The binder covers a surface made mostly of strands on a sporulation protein from Eubacteriales. The patch mixes isoleucines, tyrosines and cysteines with charged side chains and exposed backbone. The binder is a nanobody (VHH), and the target sequence may be just one domain of its protein.

Target: MQLPFNHNSLYDVPDVTPDIKKSSSKITIHDNHIIYIENYKCIISCSDTRILVKTKKNTISINGICLKIEYYCPEELKISGNILYINYE

Starting design: EVQLLESGGGEVQPGGSLRLSCAASGFTFSLRDMSWYRQAPGKQREWVSTINSGGLPVYAESVKGRFTISRDNAKNTLYLQMSSLRAEDTAVYYCATIDRRRISINDPDSYDYWGQGTLVTVKP

All structures and effects on binding here are inferred by computation, not measured. Residues are numbered sequentially along each chain, without an antibody scheme.

At the start, the binder's CDR2 and nearby framework meet target residues I43 to S47, R50, Y72 and P74, while CDR3 lies along target L67 to E70 and reaches Y72. Each trial is compared with the parent, the best design so far. Changes are always in the binder.

## Trial 1

Q: What does S104R do in CDR3?

A: S104R is inferior by the score, so the starting design remains the parent. Serine rests against target K68 and hydrogen-bonds to E70. Arginine touches both and forms a salt bridge with E70, while binder R102 and N106 gain contacts too. These gains do not explain the result, and they show that an added charge pair need not improve a design.

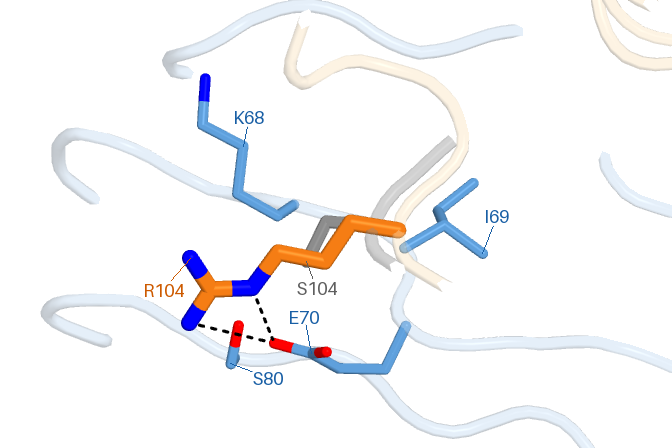
S104R beside target K68, I69, E70 and S80, with the old side chain gray, the new one orange and target residues blue. Each close-up shows one of several predicted models, with close polar atoms joined by dashes; the discussion ignores those that don't recur across predictions.

## Trial 2

Q: How does S104A fare at the same position?

A: Predicted affinity increases, and S104A is carried forward. Alanine gives up the hydrogen bond to target E70 but stays against K68. Since serine and arginine both make polar contacts with E70 and both rank below alanine, the site seems to suit a small, nonpolar side chain.

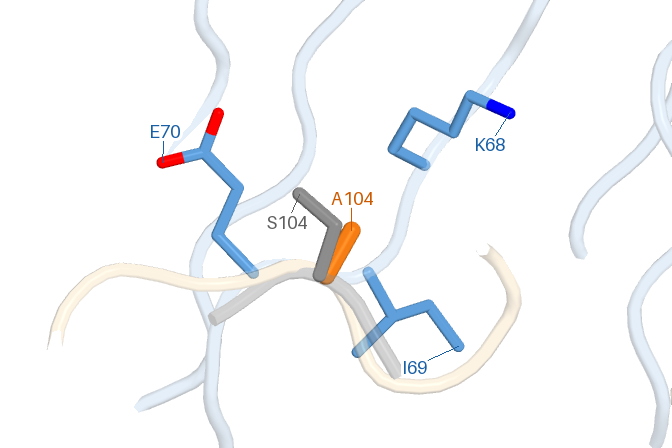
S104A with target K68, I69 and E70.

## Trial 3

Q: What follows from L56F+I105M, one change in CDR2 and one in CDR3?

A: The pair is predicted to be strongly deleterious. In the parent, binder L56 lies against target Y72, C73 and P74, and binder I105 against target I69 and Y72. The variant cannot be placed reliably on the target. Both replacements are hydrophobic, so shape may be the problem, though neither change can be singled out.

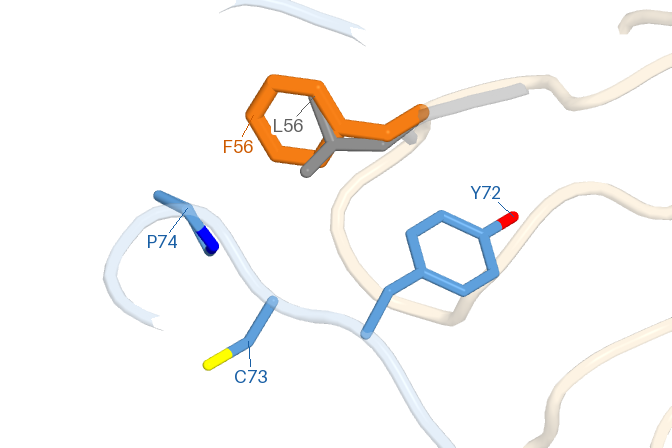
The L56F change with target Y72, C73 and P74.

## Trial 4

Q: What is the effect of G54D+Y59R in CDR2?

A: This variant is superior by the score and becomes the parent. Glycine had no consistent contact, whereas aspartate reaches target P74. Arginine keeps the backbone pairing with target C46 and adds a hydrogen bond to the backbone of target I44, which binder K64 stops making. Either change, or both, could supply the gain.

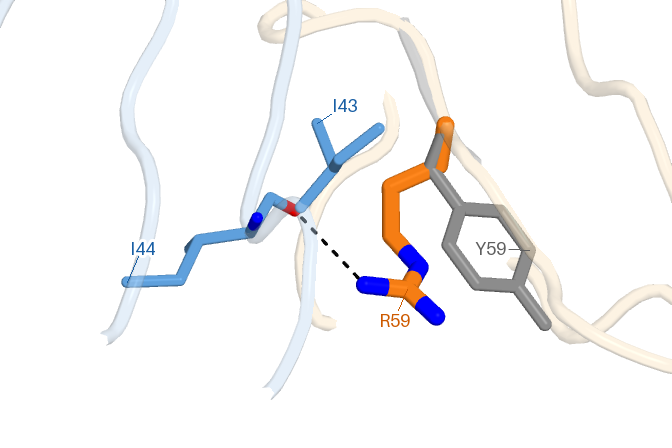
The Y59R change with target I43 and I44.

## Trial 5

Q: How does CDR3 respond to N106E?

A: Predicted affinity decreases sharply. Asparagine hydrogen-bonds to the backbone of target L67 and I69 and leans on K68. Glutamate only grazes target C46, K68 and I69, and binder D107 loses its packing against K68. A likely reason is that an amide can donate hydrogen bonds to backbone carbonyls, while a carboxylate cannot.

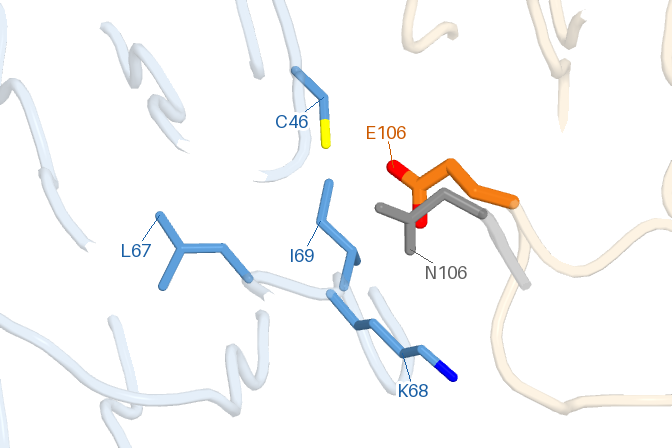
N106E with target C46, L67, K68 and I69.

## Trial 6

Q: Where does V58A+R59Y, in CDR2, stand against the parent?

A: It is far inferior by the score. Alanine still touches target I43 and Y72, with less hydrophobic surface to offer than valine. The restored tyrosine keeps the backbone pairing with target C46 but lacks the bond to I44. A backbone hydrogen bond to target Y72 also passes from binder N52 to T50. Earlier parents tolerate Y59, which casts suspicion on V58A without isolating it.

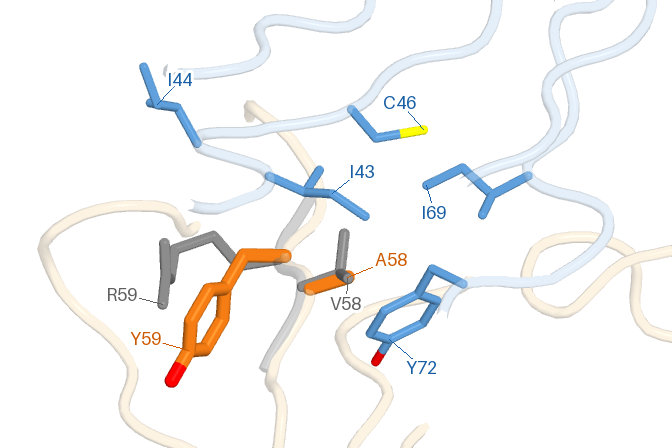
V58A+R59Y with target I43, I44, C46, I69 and Y72.

## Trial 7

Q: What happens with T50W in CDR2?

A: T50W is predicted to be severely deleterious. Threonine only brushes target Y72, and with tryptophan no dependable binding arrangement emerges. A light contact need not mean spare room: the large ring may crowd the binder residues already gathered around that tyrosine.

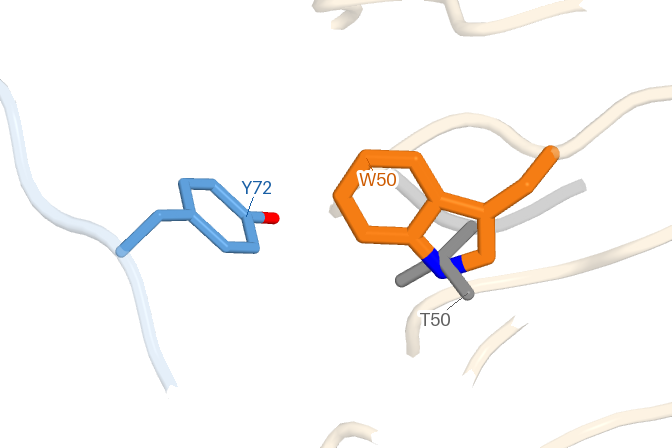
T50W next to target Y72.

## Trial 8

Q: How do the CDR2 changes D54N+V58S compare with the parent?

A: Together they bring a large decrease in predicted affinity. In the parent, binder D54 touches target P74 and binder V58 sits against target I43 and Y72. The variant's placement is uncertain. A small polar serine plausibly suits that hydrophobic patch poorly, but the charge removed at binder position 54 may also matter.

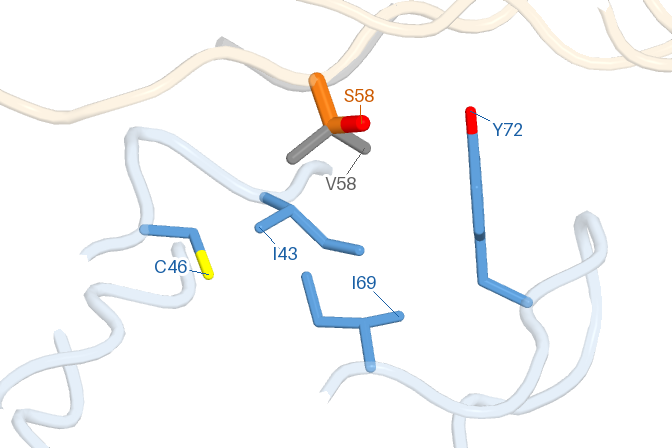
The V58S change laid onto the parent's pose, with target I43, C46, I69 and Y72.

## Trial 9

Q: What does N52I do in CDR2?

A: By the score, N52I is greatly inferior. Asparagine lies against target Y72, hydrogen-bonds to it through its own backbone, and uses its side chain to bond to the tyrosine's backbone. Isoleucine yields no convincing complex, perhaps because its branched hydrocarbon cannot replace that side-chain bond.

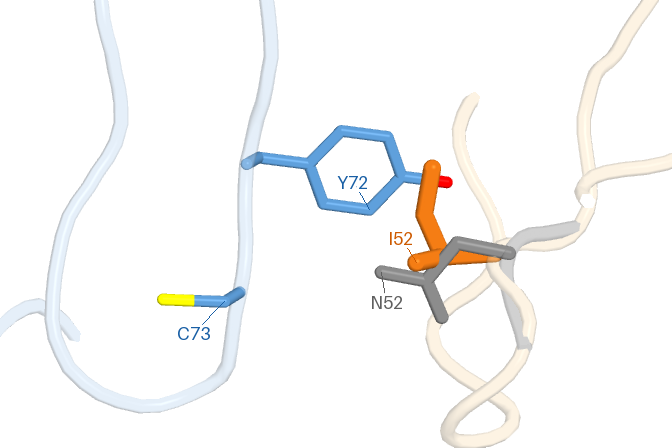
N52I laid onto the parent's pose, with target Y72 and C73.

## Trial 10

Q: What comes of I105V in CDR3?

A: Predicted affinity decreases. Valine keeps isoleucine's backbone pairing with target I69 and its packing against I69 and Y72, and binder R59 gains a hydrogen bond to the backbone of target I43. The contacts give no clear cause, although a side chain one carbon smaller may fill the space less well.

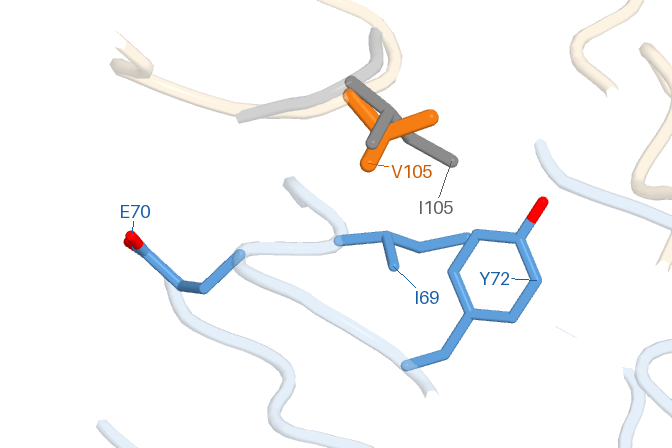
I105V with target I69, E70 and Y72.

## Trial 11

Q: How does L56I+I105T, spanning CDR2 and CDR3, turn out?

A: The combination is predicted to be highly deleterious. Both original side chains touch target Y72, and the variant has no well-defined position on the target. Isoleucine moves the branch point in the side chain facing target C73 and P74, while threonine puts a hydroxyl in the one facing target I69. Either could disturb the fit.

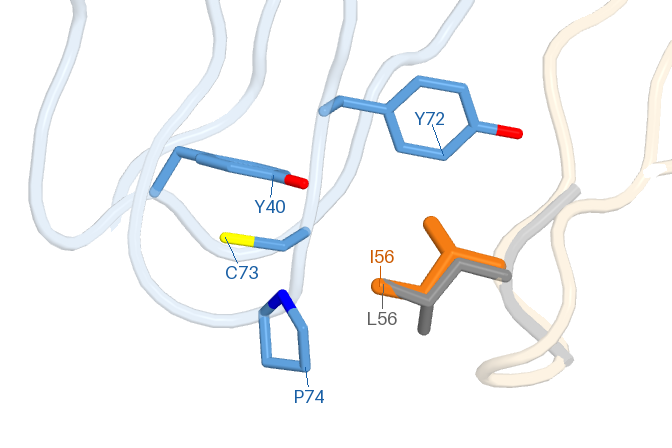
The L56I change with target Y72, C73 and P74.

## Trial 12

Q: What is the result of N52D in CDR2?

A: Predicted affinity decreases steeply, and the complex can no longer be modelled with confidence. Aspartate has nearly the shape of asparagine, but it is charged and lacks the amide's hydrogen-bond donor. Taken with N52I, this suggests that the side-chain bond to the backbone of target Y72 matters, and that matching size is not enough.

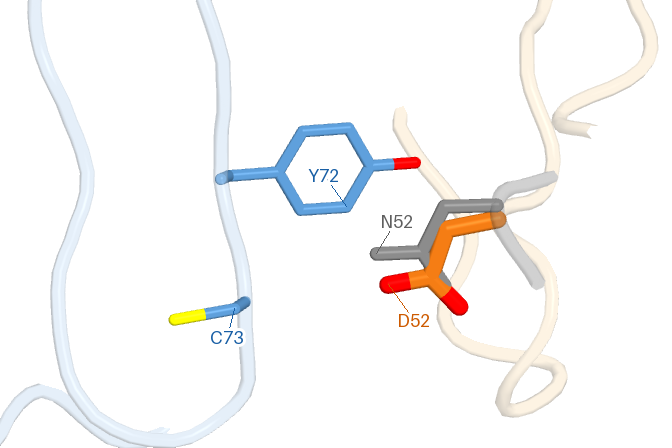
N52D laid onto the parent's pose, with target Y72 and C73.

## Trial 13

Q: How does D107Y in CDR3 affect the design?

A: It leaves the design far inferior by the score. Aspartate lies against target K68 and forms a salt bridge with it, whereas the tyrosine variant finds no reliable placement. The lost negative charge, the added bulk, or a shift in the CDR3 loop could be responsible.

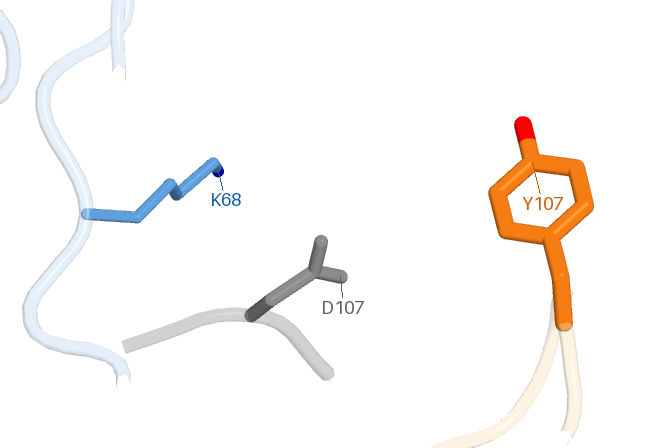
D107Y laid onto the parent's pose, with target K68.

## Trial 14

Q: What about T50L in CDR2?

A: T50L is predicted to be strongly deleterious. Leucine packs against target Y72, which threonine hardly reaches, but binder N52 loses its backbone hydrogen bond to that residue. As with tryptophan, extra bulk here seems to upset the way CDR2 meets the tyrosine.

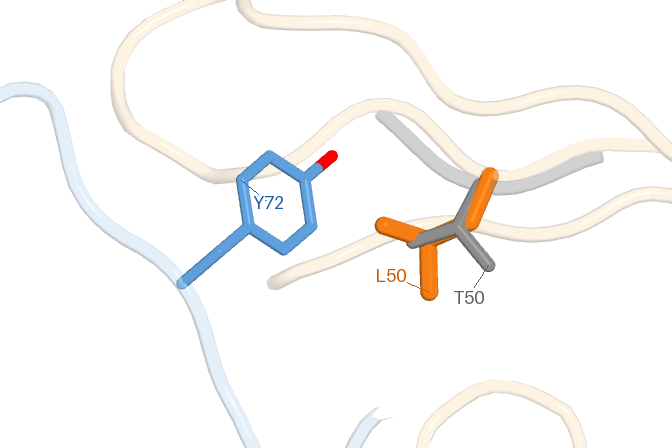
T50L next to target Y72.

## Trial 15

Q: What does N52W+R102H do across CDR2 and CDR3?

A: Predicted affinity decreases greatly, with no trustworthy model of the complex. In the parent, binder R102 only skims target E70 and Y71, while binder N52 is hydrogen-bonded to target Y72. The other replacements of N52 make tryptophan the likelier cause, though R102H is not tested alone.

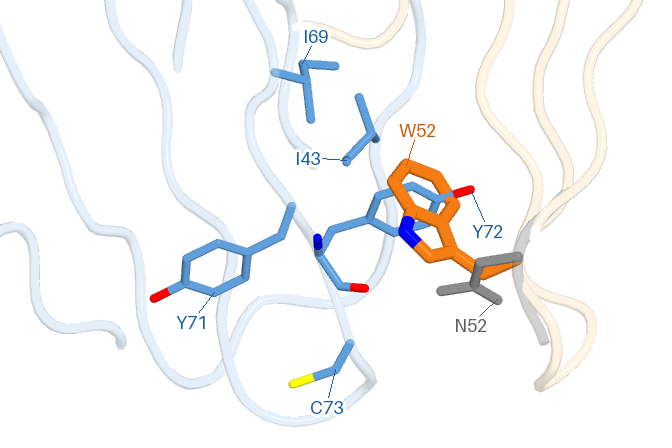
The N52W change laid onto the parent's pose, with target I43, I69, Y71, Y72 and C73.

## Trial 16

Q: How does I103G in CDR3 fare?

A: I103G is predicted to be beneficial and joins the parent. Neither isoleucine nor glycine makes more than glancing contact with target E70. The gains appear nearby, where binder R101 now rests on target Y71 and binder A104 on target E70. Glycine's small size and backbone freedom may let the loop settle closer.

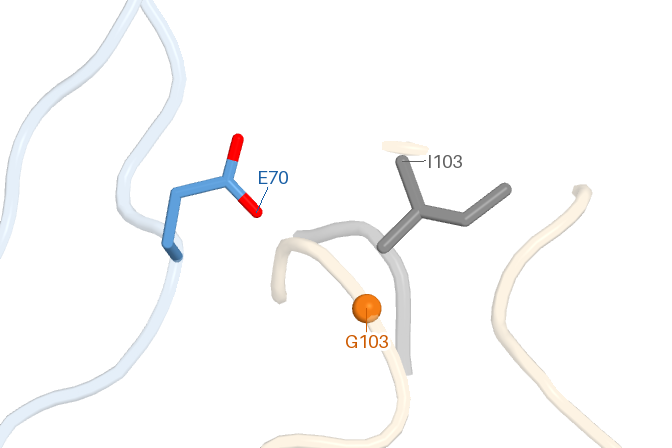
I103G next to target E70.

## Trial 17

Q: What is the effect of N106Q in CDR3?

A: N106Q is predicted to be about neutral, and the parent keeps asparagine. Glutamine retains the contact with target K68 and the bond to the backbone of I69, but not the bond to L67. Target Y72 gains packing from binder T50 and loses it from binder I105. The contrast with the similarly sized glutamate suggests that a neutral amide matters more here than length.

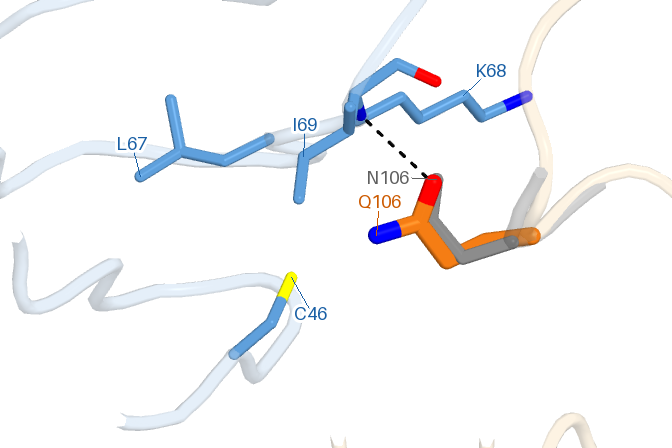
N106Q with target C46, L67, K68 and I69.

## Trial 18

Q: Where does L56M in CDR2 leave the design?

A: Predicted affinity is essentially unchanged, so leucine stays. Methionine preserves the backbone hydrogen bond to target Y72 and the packing against Y72 and P74, and also reaches target Y40 and C73. The flexible hydrophobic chain appears to fit, but its wider reach brings no clear advantage.

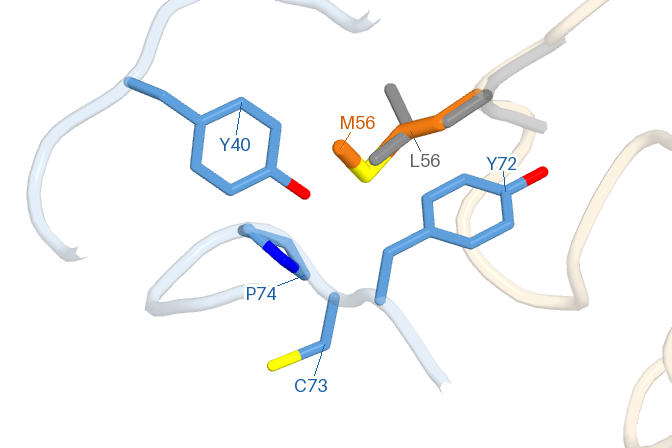
L56M with target Y40, Y72, C73 and P74.

## Trial 19

Q: What happens with I105W in CDR3?

A: The variant is far inferior by the score. Tryptophan still touches target I69 and bonds to its backbone, but the backbone-to-backbone pairing and the packing against target Y72 are gone. Binder N52 loses its backbone bond to Y72, and binder R101 and A104 come away from target Y71 and K68, respectively. The ring is probably too large, disturbing both loops.

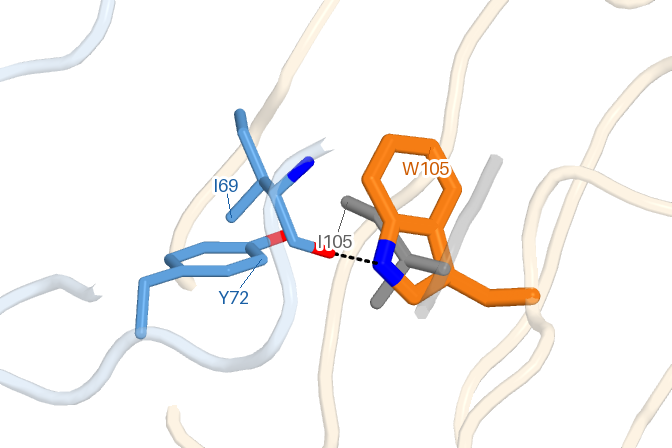
I105W with target I69 and Y72.

## The best design

The best design is the variant from trial 16, which carries G54D+Y59R+I103G+S104A relative to the start. It is far superior to the starting design by the score, and its interface is predicted with confidence.

Final sequence: EVQLLESGGGEVQPGGSLRLSCAASGFTFSLRDMSWYRQAPGKQREWVSTINSDGLPVRAESVKGRFTISRDNAKNTLYLQMSSLRAEDTAVYYCATIDRRRGAINDPDSYDYWGQGTLVTVKP

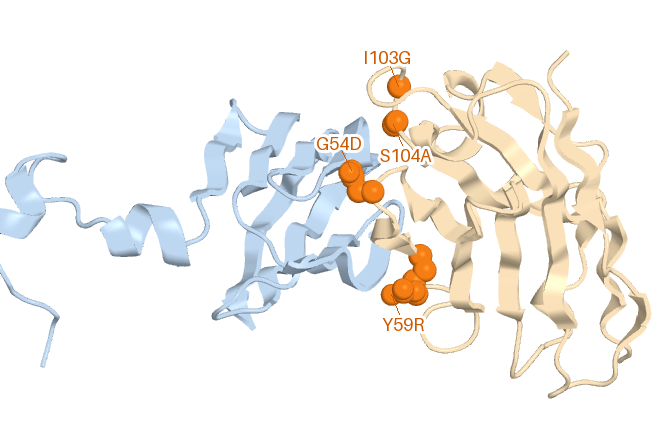
The whole final complex, with the target pale blue, the binder pale orange and the side chains that differ from the start as orange spheres.

## What this target wants from a binder

The predictions favor a binder that hydrogen-bonds to the target's exposed backbone at C46, I69 and Y72, and covers target I43, I69 and Y72 with moderately sized hydrophobic side chains.

In CDR2, they favor asparagine at 52, a small residue such as threonine at 50, and leucine or methionine at 56. Valine at 58, aspartate at 54 and arginine at 59 are also preferred, though the evidence comes only from paired changes. Binder framework residues W47, E61 and K64 cover target I44 to S47, but no trial varies them.

In CDR3, the predictions favor glycine at 103, alanine at 104, isoleucine at 105 and a neutral amide at 106. Aspartate is preferred to tyrosine at 107, although its salt bridge is not among the final design's contacts.

They disfavor bulky residues at binder positions 50 and 105, arginine at 104, and acids in place of the amides at 52 and 106. Extra contacts alone are a poor guide, especially when they come at the expense of the hydrogen bonds between binder N52 and target Y72.